# Editing an antibody against a cupin domain protein

The target is a cupin domain-containing protein, from a family known for its compact beta-barrel fold. The site in question combines several strands with neighboring loops and offers both polar and hydrophobic side chains.

Target sequence: MVEPVNLKEHIEYSTGSVVSRTLKENRAGTITLFAFDAGQGLSEHSAPFDAVVQVIDGEGRFIIGGEEHDLKSGQLIIMPANVPHAVRAKQKFKMLLTMLRA

The starting binder is an antibody Fv: VH: QVQLQQSGPRLVRPSQTLSLTCAISGDSISNSDIPWSWIRQSPSRGLEWLGRTAYDSKWTNEYAVSVKSRITVNPDTSRNQFTLQLNSVTPEDTALYYCARGGGGPLGFYFAYWGQGTLVTVSS VL: QSALTQPASVSGSPGQSITISCTGTSSDIGRYKYITWYQQHPDKAPKVLLYYVNVRPSGVSSRFSGSKSGNTASLTISGLQAEDQADYHCSSYTSSGQFVFGGGTKLTVL

In silico complex, binder last:
């Protein structure tokens, strides 16, 4: 896509669910938006790639290697490859996830 | 824009090898950690995953337990395609065969893109 | 062989909500984290509705939602429409590296 997008507006919350929208995907990785309703999340898992997370709306909780990190809009965290992590939404929030493939 | 185009024979005799090809456009077969799979569907068995190939610093394969003694899935990077070979077929192997690409993200253990399907009949 | 059990058929009237279940049969299916739902119309390939239990790709109607409780995942379709008449399949990626599918559920909209 060549036109600039407003990240907050490019994905909408949906009651009782997690919505995803892939913006770009190629050999270098993926760029994906996620919108979490309150009470939703992603269960603990690990991946063989670094995942760069930027919170773009609201506040999300990230459990990385067993440690909790609360991120507000405008903050970034890197979930390292092969470290278990989980995402929790006490309040609804949106994030931009960039997966870096080596 | 990812598209999967299948080709191969639609009639195979018992005991022979079933061979199908899946040509990829809009993506590369060597896209890292993407599973490139074969799946079949029949009225008696429903959807059944058969196996996959994926590139993760080298080519690796995983096959369904039910067919692992008879199946090979091969990538062909020069033609941007992958193949299914299923040996020693019987009428029980009659099915609609699909190739499929997995999801690209860290939660991508599902089949995001599917070929058009090839109905393969195994009979004398 | 199906490690996941679905009802063979369900039906509903336009505007109603229905739920399709998908139940694992053993602990070696793991935690059901990689549970996906597909919709399949006649003569067409399956299309992803939900993955990772409850993540809905943008472009899929918000009438589709997913949940999991214990060893059972559920697909809920609210506000049934005629075009929802299709086969629905659940799948899981197991701890042994296998993809398994449920037997499929035929939804009839009456």
């Amino acid at each position: 896509m060549v036109e600039p997008v407003n990240l907050k507006e490019h994905i909408e919350y949906s009651t009782g669910s997690v919505v995803s929208r892939t913006l770009k995907e190629n050999r270098a990785g993926t760029i994906t938006l996620f919108a979490f309703d309150a009470g939703q999340g992603l269960s603990e898992h690990s991946a063989p790639f670094d995942a760069v997370v930027q919170v773009i709306d609201g506040e999300g909780r990230f459990i990385i290697g067993g440690e909790e990190h609360d991120l507000k809009s405008g903050q970034l965290i890197i979930m390292p490859a092969n470290v278990p992590h989980a995402v929790r939404a006490k309040q609804k929030f949106k994030m931009l996830l960039t997966m870096l493939r080596a | 824009q990812v598209q999967l185009q299948q080709s191969g024979p639609r009639l195979v005799r018992p005991s022979q090898t079933l061979s199908l090809t899946c040509a990829i456009s809009g993506d590369s077969i060597s896209n890292s950690d993407i599973p490139w799979s074969w799946i079949r569907q029949s009225p008696s068995r429903g959807l059944e995953w058969l196996g996959r190939t994926a590139y993760d610093s080298k080519w690796t394969n995983e096959y369904a337990v039910s067919v692992k003694s008879r199946i090979t899935v091969n990538p062909d990077t020069s033609r941007n395609q992958f193949t299914l070979q299923l040996n020693s077929v019987t009428p029980e192997d009659t099915a609609l065969y699909y190739c499929a690409r997995g999801g690209g993200g860290p939660l991508g253990f599902y089949f995001a893109y599917w070929g058009q399907g090839t109905l393969v009949t195994v009979s004398s | 062989q199906s490690a996941l059990t679905q009802p063979a058929s369900v039906s509903g009237s336009p505007g109603q909500s229905i739920t399709i279940s998908c139940t694992g049969t053993s602990s070696d299916i793991g935690r059901y984290k990689y549970i996906t739902w597909y919709q399949q119309h006649p003569d067409k390939a399956p299309k992803v509705l939900l993955y990772y239990v409850n993540v809905r790709p943008s472009g899929v109607s918000s009438r589709f939602s997913g949940s999991k409780s214990g060893n059972t995942a559920s697909l809920t379709i609210s506000g049934l429409q005629a075009e929802d008449q299709a086969d629905y399949h659940c799948s899981s990626y197991t701890s042994s590296g296998q993809f398994v599918f449920g037997g499929g559920t035929k939804l009839t909209v009456l």

Antibody residues are marked HC (heavy chain) or LC (light chain), and the rest belong to the target. Numbering runs sequentially along each chain. All structures and binding effects here are computed predictions, and none has been measured. Each variant is built from and compared with the reference, the best design so far.

1. Does HC D33H/P106L with LC Y34N/N54Y weaken binding? At the start, HC D33 grazes target R101, HC P106 rests on L97 and M99, LC Y34 brushes H45, and LC N54 hydrogen-bonds to Q40. Yes, predicted binding is far weaker. No reliable bound structure emerges, and the loss cannot be assigned to any one edit.

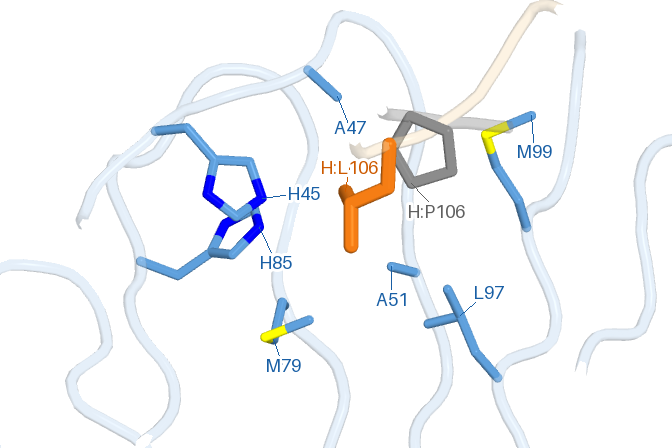
HC P106L, with the old side chain in gray and the new in orange, among target residues in blue, including H45, L97 and M99. Dashes in these pictures mark polar contacts in a single prediction; only those that persist from model to model count as bonds in the text.

2. Does the antibody bind better with HC G104A/L107G? In CDR-H3, the backbone of HC G104 hydrogen-bonds to target E25 and R101, while HC L107 lies against L42 and H45. No, it is predicted to bind far worse. Its placement becomes uncertain. Removing the leucine plausibly costs hydrophobic contact, though the alanine may also contribute.

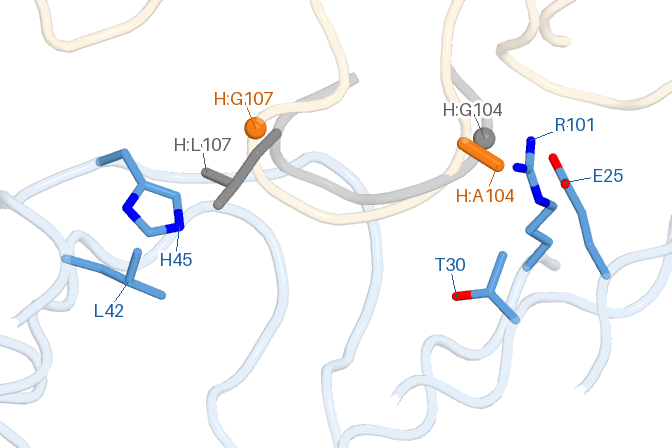
HC G104A/L107G, overlaid on the reference pose, near target E25, L42, H45 and R101.

3. Does HC D56K compromise binding? The original CDR-H2 aspartate has no lasting contact with the target. It doesn't; it strengthens predicted binding, and this variant becomes the reference. The lysine only grazes P48, which hardly explains the gain.

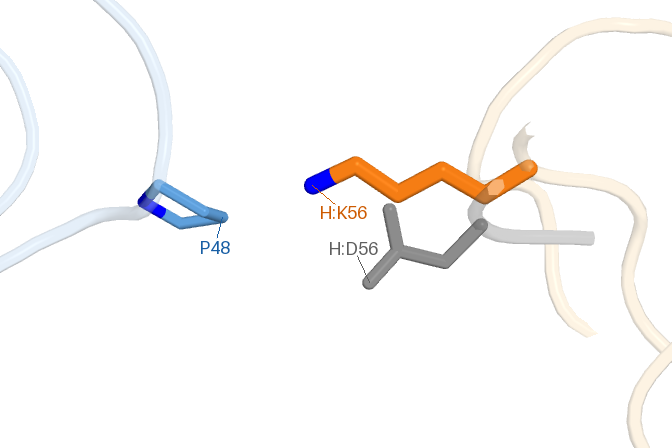
HC D56K beside target P48.

4. Does HC K56R/R101G weaken binding? HC K56 brushes P48, and HC R101 forms a salt bridge with target E25. Yes, the predicted loss is large. The complex cannot be modelled reliably. Losing the salt bridge is the likelier cause, since lysine to arginine preserves charge, but neither edit is tested alone.

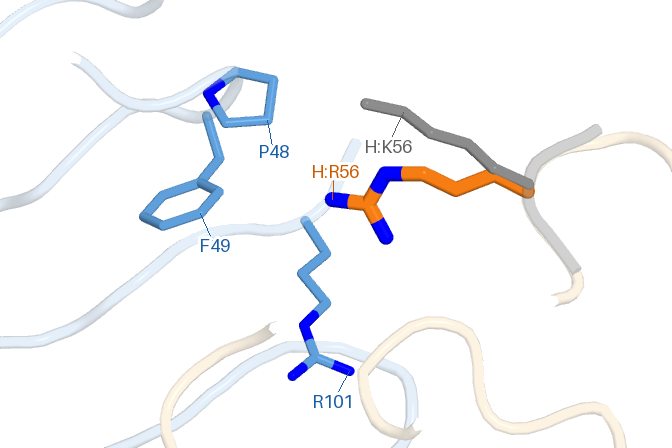
HC K56R, overlaid on the reference pose, near target P48, F49 and R101.

5. Is binding better with LC K33E/S58R? LC K33 sits against S43, while LC S58 pairs backbone to backbone with S20 and leans on R21. No, computed binding is far worse. There is no trustworthy pose to inspect. An arginine beside target R21 could be repelled, although the charge reversal at LC 33 may matter too.

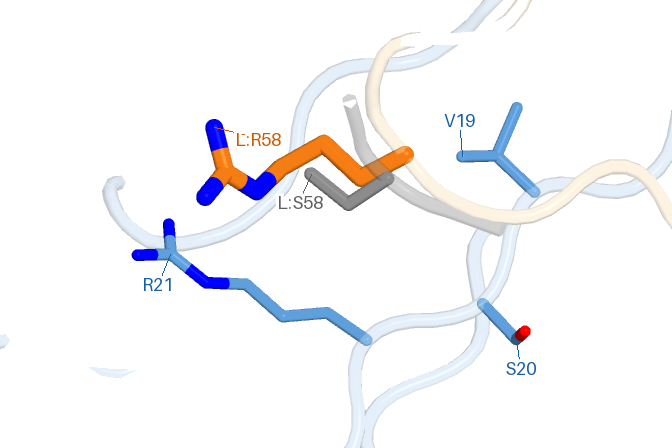
LC S58R alongside target V19, S20 and R21.

6. Does HC L107W compromise binding? This leucine nestles against L42 and H45. Yes, predicted binding is severely compromised. One edit is enough to leave the antibody without a convincing placement, suggesting that a space suited to leucine cannot take tryptophan's broad, rigid rings.

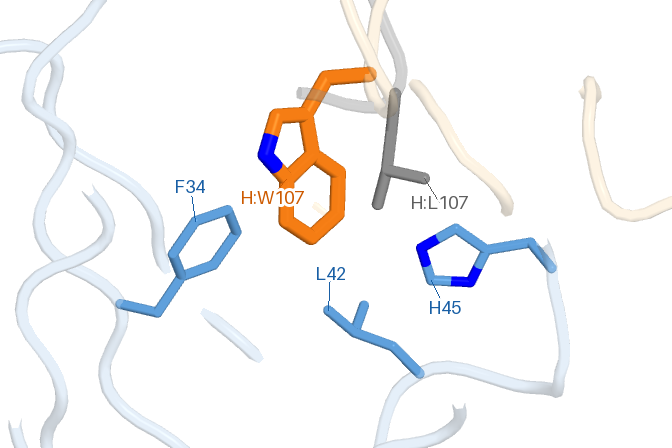
HC L107W, overlaid on the reference pose, with target F34, L42 and H45.

7. Does HC S30Q weaken binding? This CDR-H1 serine hydrogen-bonds to R27. No, predicted binding looks about the same, and the reference keeps serine. The glutamine finds no steady partner, so that hydrogen bond probably contributes little.

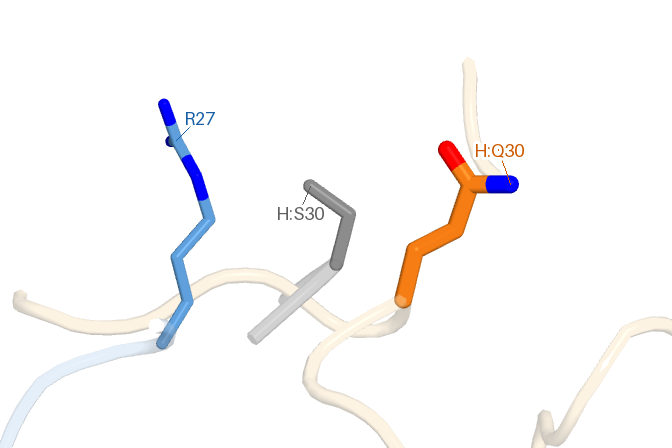
HC S30Q near target R27.

8. Does the antibody bind better with HC K56M and LC N54W? HC K56 lightly touches P48, and LC N54 hydrogen-bonds to Q40. No, it is expected to bind far worse. No dependable pose results. Replacing a small amide with a bulky ring may disrupt the Q40 contact, but the lost lysine is also a suspect.

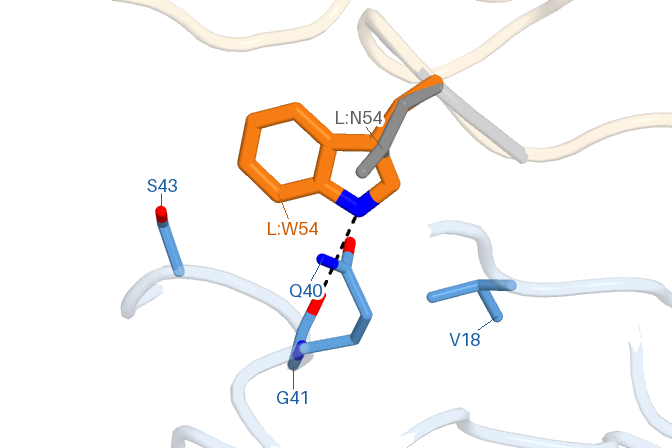
LC N54W with target V18, Q40, G41 and S43.

9. Is binding compromised by HC N31L with LC Y51T/V55L? HC N31 rests against R27, the framework residue LC Y51 hydrogen-bonds to S20, and LC V55 contacts V18. Yes, predicted binding falls sharply. The bound arrangement is unresolved. Threonine may be too short to reach S20, though any of these edits could be responsible.

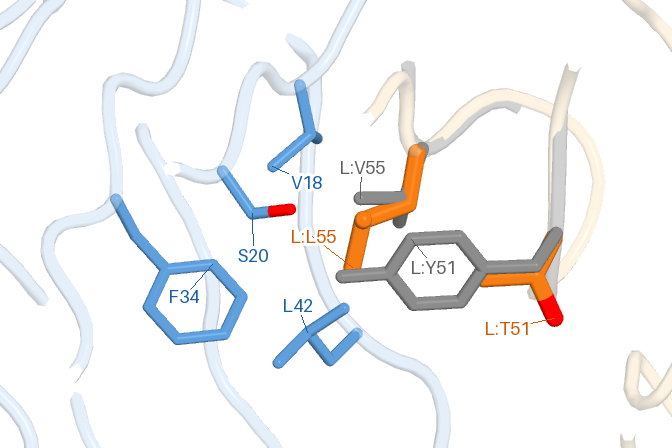
LC Y51T/V55L near target V18, S20, F34 and L42.

10. Does HC S32W with LC K33H/Y51S/V55F weaken binding? HC S32 makes a backbone hydrogen bond to target R101, LC K33 meets S43, LC Y51 bonds to S20, and LC V55 lies on V18. Yes, modelled binding is much weaker. With no credible pose, crowding by the new rings and loss of the tyrosine's hydrogen bond remain guesses.

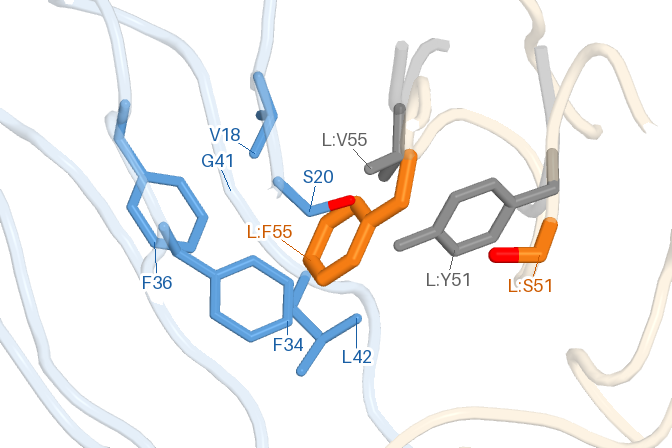
LC Y51S/V55F among target residues including V18, S20, F34 and L42.

11. Is binding better with HC N31Y/L107D and LC Y34F/S58G? HC N31 contacts R27, and HC L107 contacts L42 and H45. LC Y34 skims H45 and S46, while LC S58 pairs with the S20 backbone and touches R21. No, the prediction is far worse. The antibody cannot be placed reliably. A charge in place of the leucine is probably costly, although that edit is not isolated.

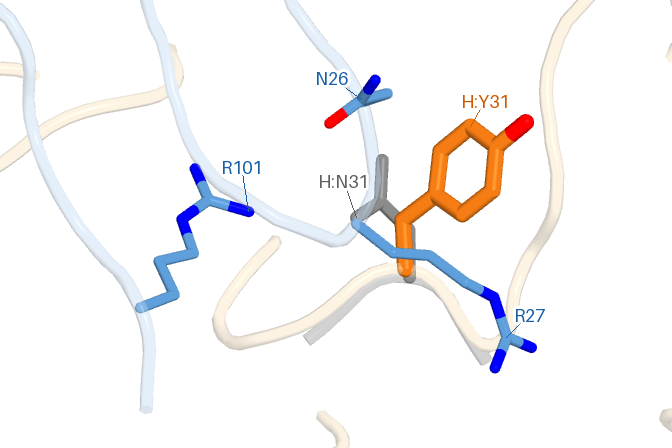
HC N31Y, overlaid on the reference pose, near target N26, R27 and R101.

12. Do HC G103S and LC K33D compromise binding? HC G103 has no steady target contact, and LC K33 lies against S43. They don't; predicted binding strengthens, and both enter the reference. LC D33 hydrogen-bonds to S43, HC S103 brushes E25, and LC Y52 gains contact with H45. Aspartate is a good acceptor for a serine hydroxyl, which may explain the gain, but the edits share the credit. The result also suggests that negative charge at LC 33 was not in itself the problem in variant 5.

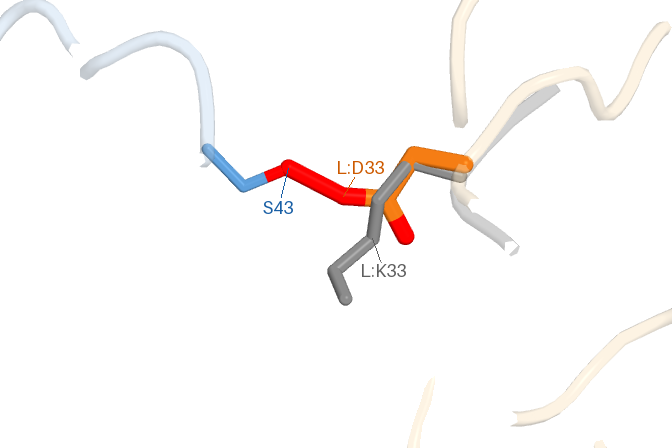
LC K33D beside target S43.

13. Does LC V55I weaken binding? This CDR-L2 valine rests on V18. Yes, predicted binding is weaker, and the reference stands. The isoleucine reaches F34 and L42 as well as V18, so the contacts do not explain the loss. Touching more of the target need not mean fitting it better.

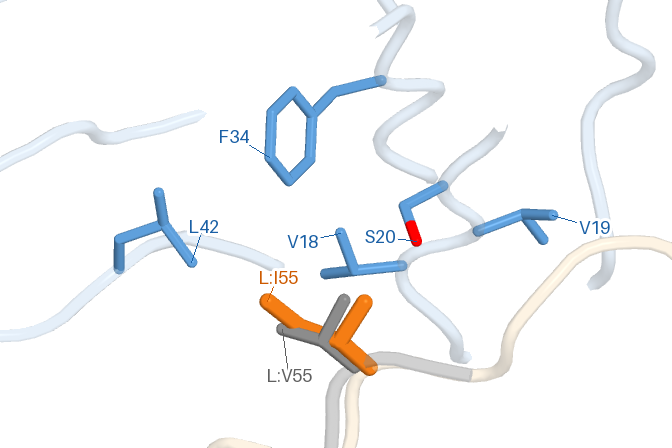
LC V55I with target residues including V18, F34 and L42.

14. Does the antibody bind better with HC N31S/G104S and LC V55I? HC N31 leans on R27, the HC G104 backbone bonds to target E25 and R101, and LC V55 touches V18. Yes, it is predicted to bind better, and all three edits carry forward. HC S104 presses against E25 and hydrogen-bonds to it, keeping the backbone bond to target R101. HC S31 only grazes R27, LC I55 again reaches V18, F34 and L42, and LC Y52 loses its H45 contact. Since LC V55I alone was unfavorable, the gain probably depends on the HC edits, perhaps through the new hydroxyl beside E25.

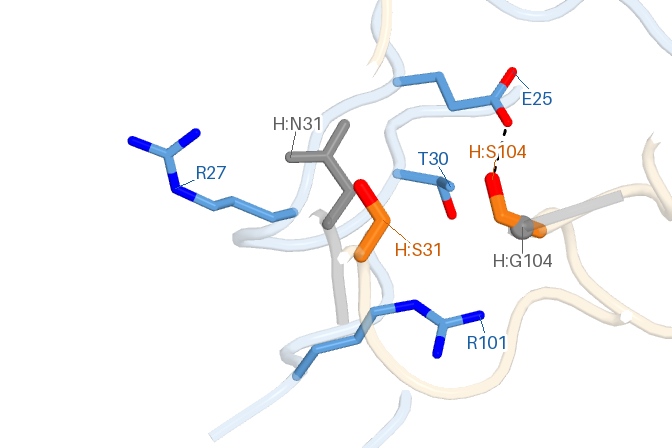
HC N31S/G104S near target E25, R27, T30 and R101.

15. Does HC S32T/G102I/P106L/F109Y compromise binding? HC S32 now only brushes target R101, HC P106 sits on F34, L97 and M99, and HC G102 and HC F109 have no steady target contact. It doesn't; computed binding improves, making this the reference. HC T32 meets F49 and makes a backbone hydrogen bond to target R101, while HC L106 lies against H45 and L97. HC I102 and HC Y109 still lack steady target partners. Elsewhere, target R101 gains a backbone hydrogen bond from HC D33 and contact with HC S104, and HC Y113 bonds to E25. The loops may have settled into a better fit together. HC P106L also appeared in variant 1, a reminder that a group's result says little about each member.

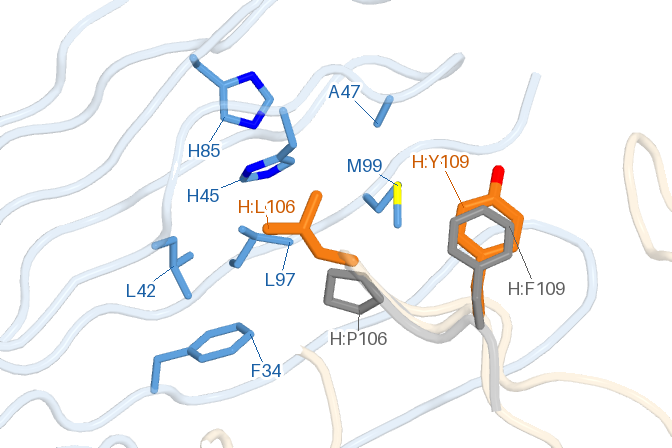
HC P106L/F109Y among target residues including F34, H45, L97 and M99.

Variant 15 is the best design overall, with a confidently modelled interface and far better predicted binding than the start. It carries HC N31S/S32T/D56K/G102I/G103S/G104S/P106L/F109Y and LC K33D/V55I.

Final sequence: VH: QVQLQQSGPRLVRPSQTLSLTCAISGDSISSTDIPWSWIRQSPSRGLEWLGRTAYKSKWTNEYAVSVKSRITVNPDTSRNQFTLQLNSVTPEDTALYYCARISSGLLGYYFAYWGQGTLVTVSS VL: QSALTQPASVSGSPGQSITISCTGTSSDIGRYDYITWYQQHPDKAPKVLLYYVNIRPSGVSSRFSGSKSGNTASLTISGLQAEDQADYHCSSYTSSGQFVFGGGTKLTVL

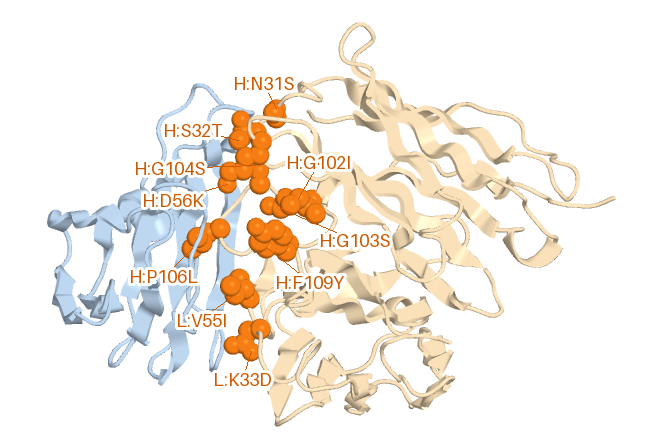
The final complex, with the target in pale blue, the binder in pale orange and side chains that differ from the start as orange spheres.

So what does this target want? The predictions favor a polar network around target E25 and R101: a positive charge at HC R101, a small hydroxyl at HC S104, a tyrosine hydroxyl at HC Y113, and backbone bonds from HC T32 and HC D33, which also cover F49. Against L42, H45 and L97, they favor medium-sized aliphatic side chains, here HC L106 and HC L107. Lysine is preferred to aspartate at HC 56, for unclear reasons.

On the light chain, the favored design pairs the backbones of LC R56 and LC S58 with the target strand spanning V18 to S20. It also supplies hydrogen-bonding side chains: LC Y51 for S20, LC N54 for Q40, and LC D33 and LC Y52 for S43.

The clearest thing to avoid is tryptophan at HC 107, and LC V55I on its own is also unfavorable. With less certainty, because these edits came in groups, the predictions discourage glycine or aspartate at HC 107, removing the HC R101 salt bridge, shortening LC Y51, putting large rings at LC 54, and replacing LC S58.